Engineer: The target is the prophage CP4-57 regulatory protein AlpA from Vibrionaceae, and the binder is a nanobody. Here are the two starting sequences, each numbered straight along the chain.
Target, AlpA: MFLSSPQSSLLRSAQAASVLGVSKATLYKHIQMGILPASIKMGPGSVAWLESELDAVISARIAGYSESDIKELVSQITAQRKLSFKEAK
Binder, starting design: DVQLVESGGGLVQPGGSLRLSCAASESIFRLGIMAWYRQGPGEQRELVAVITSSGKALYADSVKGRFTISRDNAKNMVYLLMSNLRPEDTAVYYCNRLGEKPWGQGTQVTVSS

Modelled complex:
């Protein structure tokens, strides 16, 4: 099997906030607003963020995507998790 | 498992048009969200256009209204139609899944005036 992409880092809330340059409070506020992807549940009381998903949103923000486009992008990123869950091989 | 090959770049005059192509070795519907990036000399990579698995297109502010991204799942192709090109569009263009590092050589677009 040929590798389709490099491994993405799993980040805890402090790391995710740091990558985004915001406080943890702002991280959760932006998730609530739909402009950042929600965390992935890793187990009881344990959550993480995918660095690749955060980088995608950062890239869109730097490129001047509108807030409505960012919300759409975040929605599609979340939906893509379900597609990756389906057997694709 | 999946290879992505960019093509269609070249030298064009300002105001010209080019269509870039991205050929995938496997079905692109399983790749999910596809994107075109570009990187000019000494610049960071810019996310130029995104096309979702449902076919919705999103664009960087700098190219909105001039570029059109599309996908043809039957042919395993992603396209970027670039119109009204400007010298600032000069860059190597890369196709990949959204959020992934480019792994092709890209295709050079040079807008010269």
How does the starting design sit?

Analyst: It lies against target helices and the loop around Gly64 and Tyr65. In CDR1, binder Ile33 packs against target Gln76, Ile77 and Gln80. In CDR2, Leu58 covers Tyr65, Asp69, Glu72 and Leu73. In CDR3, Leu98 rests on Ala56 and Leu73. Framework residues help too: Leu47 packs around Ser59, Ala60 and Tyr65, and Lys64 forms a salt bridge with Asp69. All of this is computed, not measured: the structures are models, and each effect comes from comparing the interface scores a structure prediction model assigns.

Engineer: Take Leu98 in CDR3, on target Ala56 and Leu73. What does Leu98Phe do?

Analyst: This replacement is predicted to be beneficial, so it becomes the parent. Phe98 keeps both contacts and adds Ile77, while its backbone hydrogen-bonds to Gln80. The modelled pose shifts: Ile33 and Val50 now reach Leu73, but the Lys64 salt bridge with Asp69 is lost. A likely reason is size, since the larger aromatic side chain can cover more of this nonpolar patch.

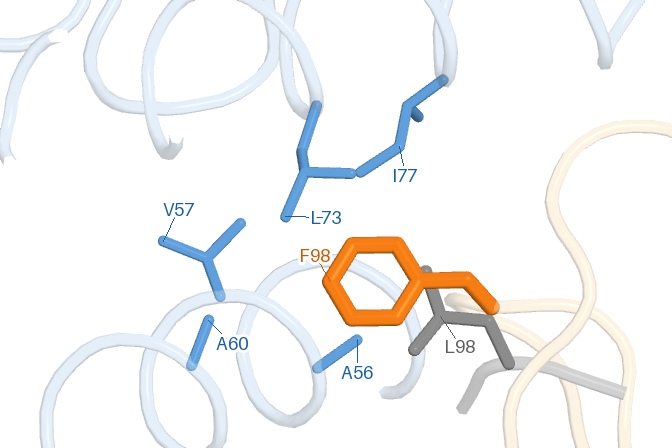
Leu98Phe, with the old side chain in gray, the new one in orange and target residues including Ala56, Leu73 and Ile77 in blue. These views use one predicted model apiece and draw its polar contacts as dashes; only those that persist from model to model count as bonds in the text.

Engineer: With Phe98 in place, consider Glu26 in CDR1, which has no steady contact with the target. What about Glu26Phe?

Analyst: It is predicted to be deleterious, and the parent stays. Phe26 only grazes target Phe85. Perhaps a large nonpolar side chain gains too little there to pay for being mostly uncovered, though the contacts don't settle it.

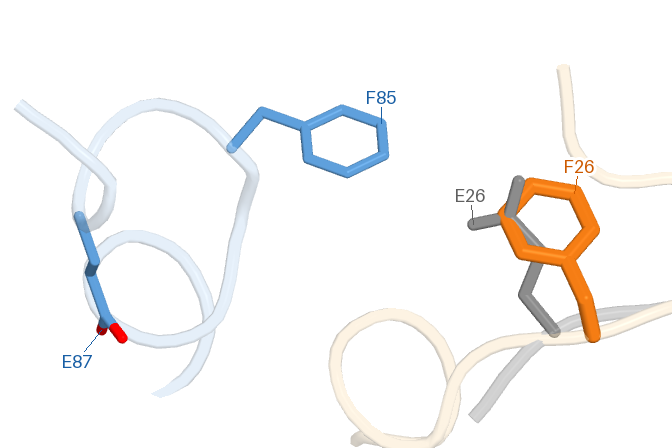
Glu26Phe, drawn with target residues Phe85 and Glu87.

Engineer: Next, a double variant: Ser53Asp in CDR2, where serine lightly touches Gln76, and Phe98Val in CDR3.

Analyst: Together they are predicted to be strongly deleterious, and the model no longer places the binder reliably. Phe98 had been packing on Ala56, Leu73 and Ile77. Valine is smaller and would probably fill less of that patch, but Asp53 also brings a new charge, and nothing here separates the two effects.

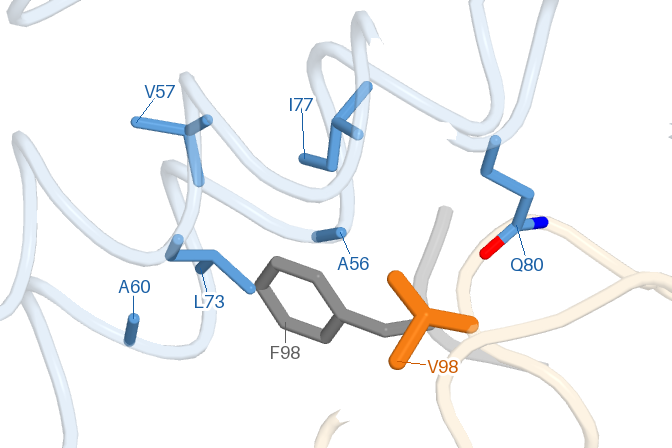
Phe98Val, drawn with target residues including Ala56, Leu73, Ile77 and Gln80.

Engineer: Another pair on the same parent: Tyr59Leu in CDR2, at the edge of target Tyr65, and Arg97Lys in CDR3.

Analyst: That pair is predicted to be strongly deleterious, again without a trustworthy placement. In the parent, the Arg97 side chain hydrogen-bonds to the backbone of Gln80 and packs on that residue. Lysine keeps the positive charge but has a different shape and may not replace that contact. Tyr59Leu could equally be at fault.

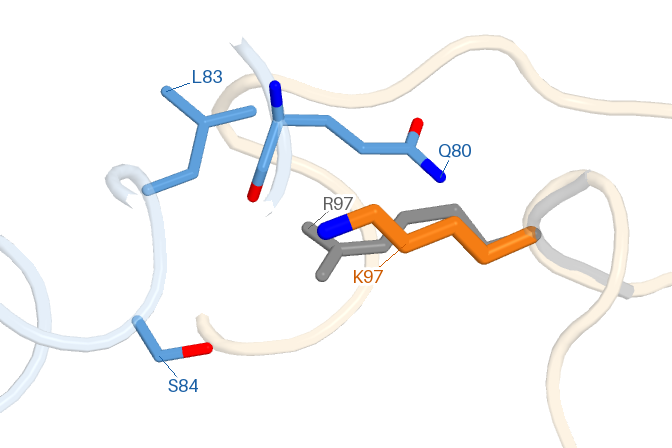
Arg97Lys laid onto the earlier design's pose, with target residues Gln80, Leu83 and Ser84.

Engineer: Gly99 is also in CDR3, and its backbone hydrogen-bonds to target Ser52. What does Gly99Arg do?

Analyst: On its own, it is predicted to be strongly deleterious, and the pose is lost. Glycine has no side chain, so a likely problem is the long, charged arginine in a spot that is already close to the target.

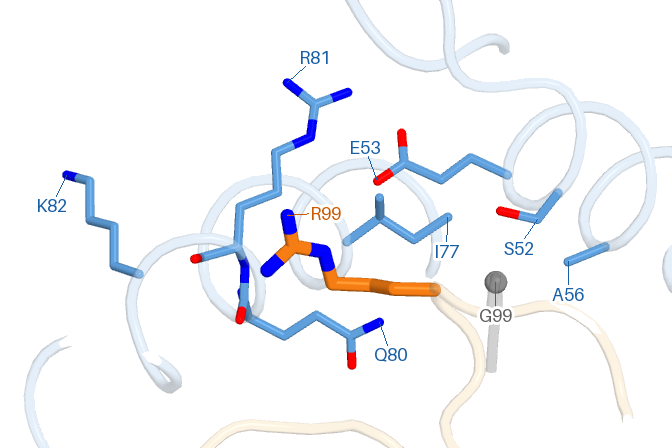
Gly99Arg laid onto the earlier design's pose, with target residues including Ser52, Glu53, Ala56 and Ile77.

Engineer: And a much smaller step at the same position, Gly99Ala?

Analyst: Still predicted to be deleterious, though less severely. Ala99 keeps the backbone hydrogen bond to Ser52 and even adds packing on Glu53 and Ile77. The listed contacts look no poorer, so they don't explain the result.

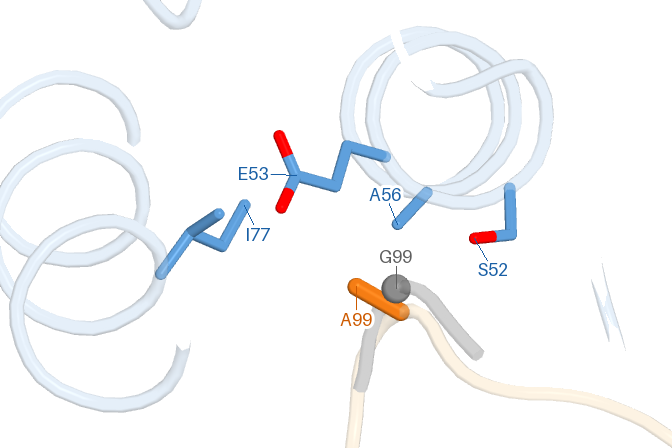
Gly99Ala, drawn with target residues Ser52, Glu53, Ala56 and Ile77.

Engineer: Now Ile33Ser in CDR1 together with Gly99Tyr in CDR3. Ile33 currently packs on target Leu73 and Gln76.

Analyst: The pair is predicted to be strongly deleterious, with no dependable pose. Serine is small and polar, so it would likely give up the nonpolar packing of Ile33, while tyrosine puts bulk where glycine had none. Either change could be responsible.

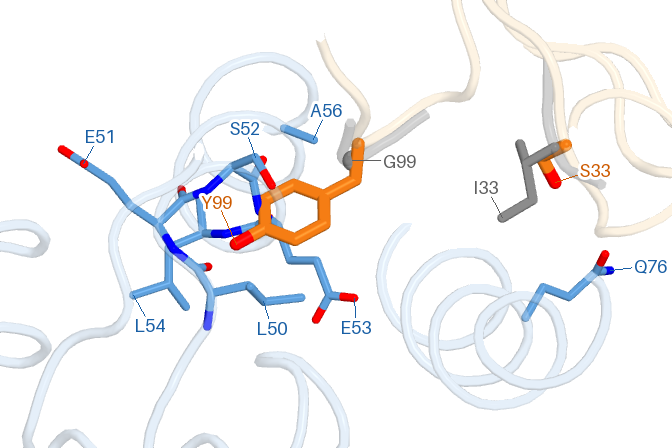
Gly99Tyr and Ile33Ser laid onto the earlier design's pose, with target residues including Ser52, Glu53, Ala56 and Gln76.

Engineer: Here is another combination, still on the Phe98 parent: Ser53Leu in CDR2 with Gly99Pro in CDR3.

Analyst: This one is predicted to be beneficial, and both replacements carry forward. Leu53 packs on target Gln76 and Leu83, and its backbone hydrogen-bonds to Gln76. Pro99 gives up the hydrogen bond to Ser52 but packs on Glu53. The pose shifts, and the backbones of Leu47, Val48 and Ala49 now all bond to Tyr65, while Lys56 loses its salt bridge with Glu72. The added nonpolar packing from Leu53 probably helps, but the pair doesn't show how the gain divides.

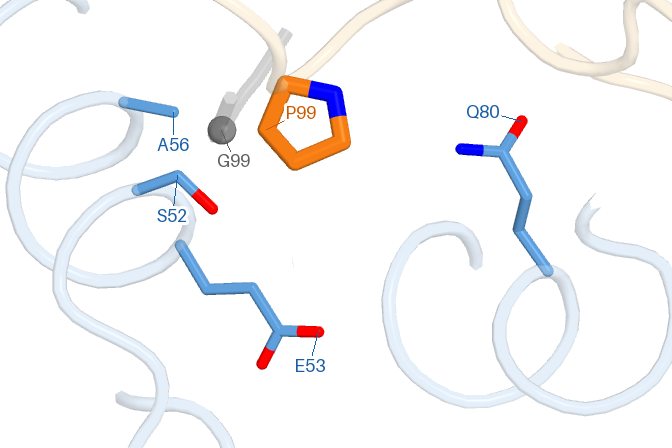
Gly99Pro, drawn with target residues Ser52, Glu53, Ala56 and Gln80.

Engineer: From that new parent, try Lys101His near the end of CDR3. The lysine sits lightly against target Asp55.

Analyst: It is predicted to be strongly deleterious. His101 packs on Ser52 instead, and the backbones of Leu47, Ala49 and Ala60 lose their hydrogen bonds to Tyr65. Charge offers a plausible reason: lysine is positive beside a negative aspartate, whereas histidine is mostly neutral.

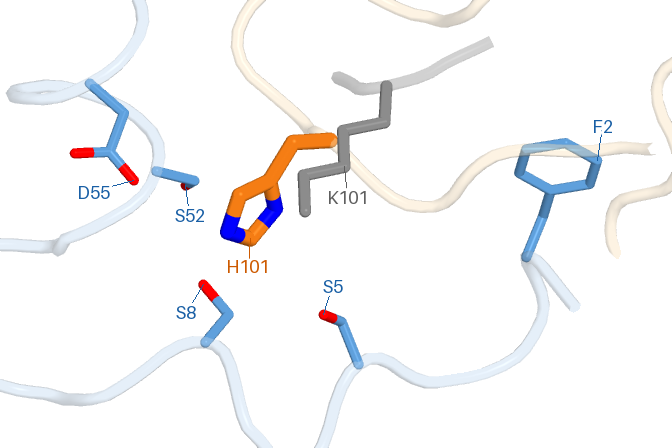
Lys101His, drawn with target residues including Ser52 and Asp55.

Engineer: Back in CDR2, Ser54 just brushes Gln76. What about Ser54Asp?

Analyst: Predicted to be beneficial, so Asp54 joins the parent. The contacts don't say why. The new side chain lies near target Glu72, which is also negative, and that alone would argue against it.

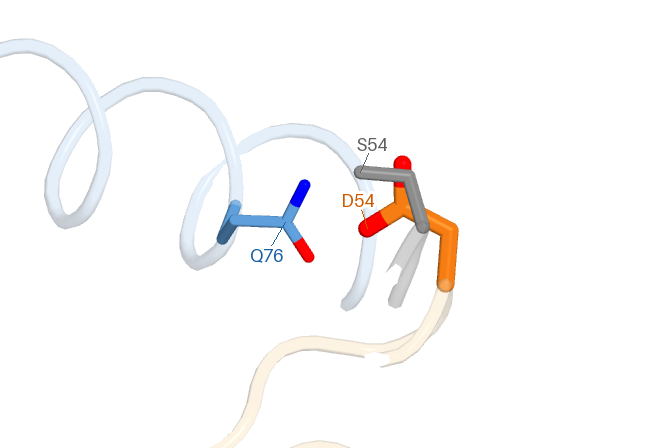
Ser54Asp, drawn with target residue Gln76.

Engineer: With Asp54 added, consider Arg30Lys in CDR1, where arginine skims Leu83, together with Pro99Arg in CDR3.

Analyst: The two are predicted to be strongly deleterious, and the binder has no reliable placement. Pro99 had been packing on target Glu53 and Ile77. Arginine at 99 also failed alone in an earlier parent, so it is the likelier culprit, though this variant can't prove it.

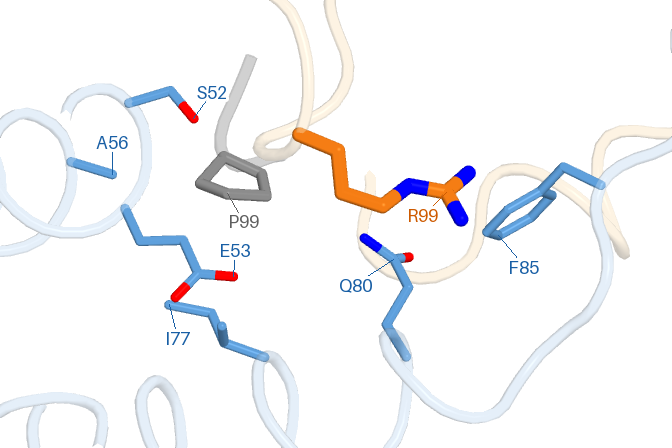
Pro99Arg laid onto the earlier design's pose, with target residues including Ser52, Glu53 and Ile77.

Engineer: Then what if only position 99 goes back, as Pro99Gly?

Analyst: That is predicted to be deleterious, so proline stays. Gly99 recovers the backbone hydrogen bond to Ser52, and Lys56 gains salt bridges with Asp69 and Glu72. Against that, the packing on Glu53 and Ile77 goes, as do the backbone bonds from Leu47, Val48 and Ala49 to Tyr65. Losing proline's nonpolar surface may be part of the cost. This test does show that proline contributes in this parent.

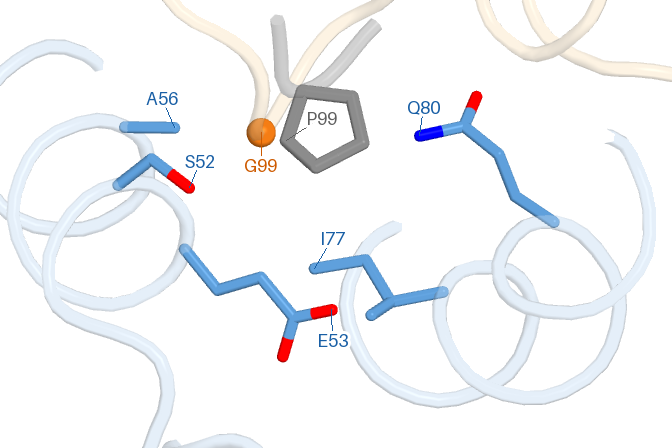
Pro99Gly, drawn with target residues including Ser52, Glu53 and Ile77.

Engineer: Leu58 in CDR2 touches target Tyr65, Asp69, Glu72 and Leu73. How does Leu58Tyr do?

Analyst: It is predicted to be strongly deleterious, even though Tyr58 touches the same four residues. What changes is nearby: Val48 and Ala49 lose backbone bonds to Tyr65, and Leu53 loses its own to Gln76. Tyrosine's larger size may disturb the neighboring fit.

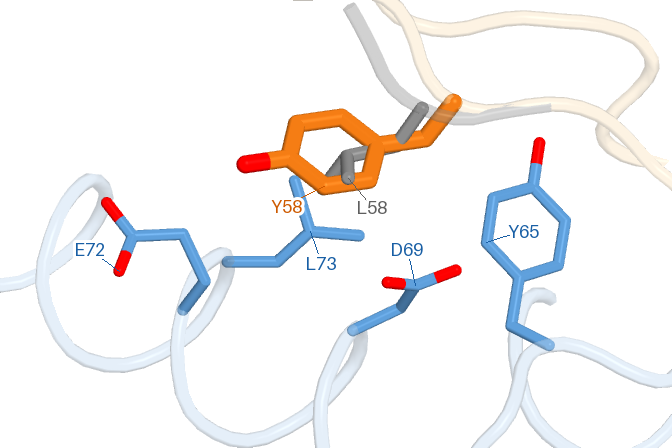
Leu58Tyr, drawn with target residues Tyr65, Asp69, Glu72 and Leu73.

Engineer: Arg97 in CDR3 now forms a salt bridge with target Glu87. What about Arg97Tyr?

Analyst: Predicted to be strongly deleterious. Tyr97 makes no steady contact with the target, and an uncharged side chain cannot replace the salt bridge, which is the probable reason.

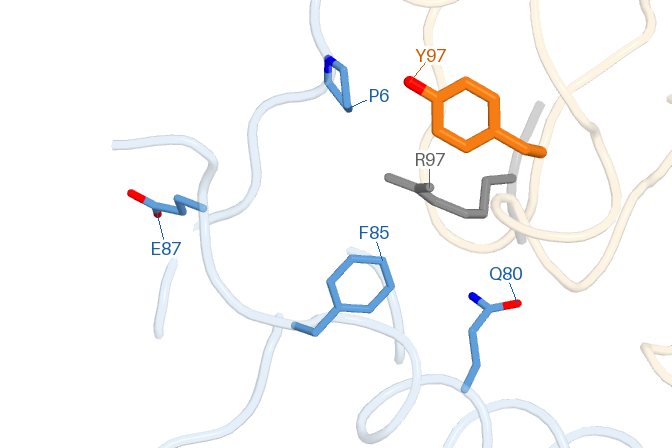
Arg97Tyr, drawn with target residues Pro6, Gln80, Phe85 and Glu87.

Engineer: Position 26 in CDR1 again, this time Glu26Leu?

Analyst: Predicted to be neutral, so the parent keeps Glu26. Neither residue holds a steady contact with the target, which fits the lack of effect.

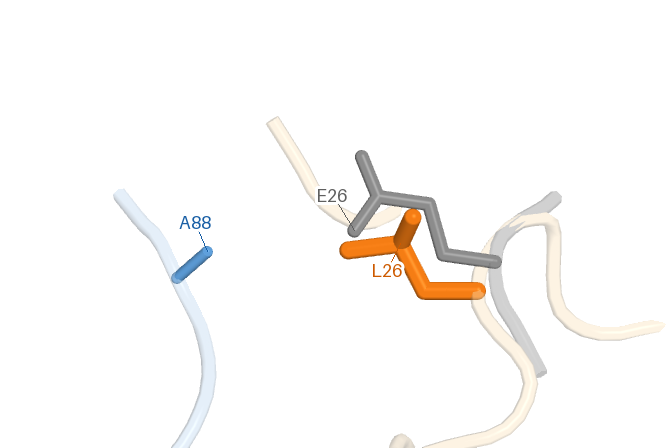
Glu26Leu, drawn with target residue Ala88.

Engineer: And Thr52Tyr in CDR2, where threonine packs on target Gln76?

Analyst: It is predicted to be strongly deleterious, despite more contacts at the site: Tyr52 reaches Glu72, Leu73 and Gln76. The pose shifts, and the backbones of Leu47, Val48 and Ala49 lose their bonds to Tyr65. The extra bulk probably pushes the binder out of its better fit.

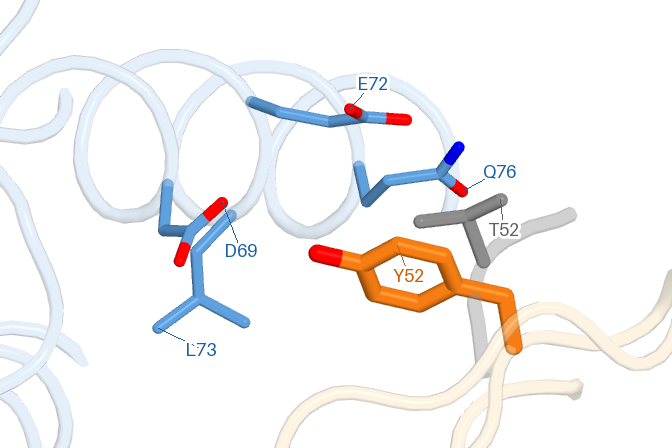
Thr52Tyr, drawn with target residues Asp69, Glu72, Leu73 and Gln76.

Engineer: So which design stands at the end, and what does this target want from a binder?

Analyst: The best design is the parent carrying Leu98Phe, Ser53Leu, Gly99Pro and Ser54Asp, predicted to be far better than the start.
Final design: DVQLVESGGGLVQPGGSLRLSCAASESIFRLGIMAWYRQGPGEQRELVAVITLDGKALYADSVKGRFTISRDNAKNMVYLLMSNLRPEDTAVYYCNRFPEKPWGQGTQVTVSS

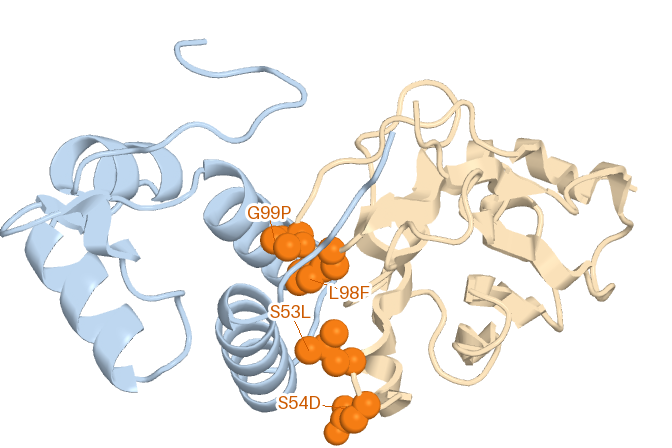
The whole final complex, with the target in pale blue, the binder in pale orange and the side chains that differ from the start as orange spheres.

Analyst: The predictions favor a nonpolar core facing Ala56, Leu73 and Ile77. Phenylalanine suits position 98 better than leucine; valine failed there, but only alongside Asp53. Leucine is favored over tyrosine at 58. Ile33 packs well, though serine was tried there only with Tyr99. Leu53 looks useful, but it arrived with Pro99.

Around that core, positive charge is favored where the target is negative: Arg97 by Glu87 and Lys101 by Asp55. Asp54 is also favored, for reasons the contacts leave open.

Position 99 is sensitive. Proline is favored over glycine in the later parent, alanine was worse than glycine in the earlier one, and arginine is best avoided. Extra bulk at 52 is also disfavored, even though it adds contacts. Position 26 offers little: leucine changes nothing and phenylalanine hurts. Across these variants, more contacts at one residue don't guarantee a better prediction; keeping the whole pose, including the backbone bonds to Tyr65, often seems to matter too.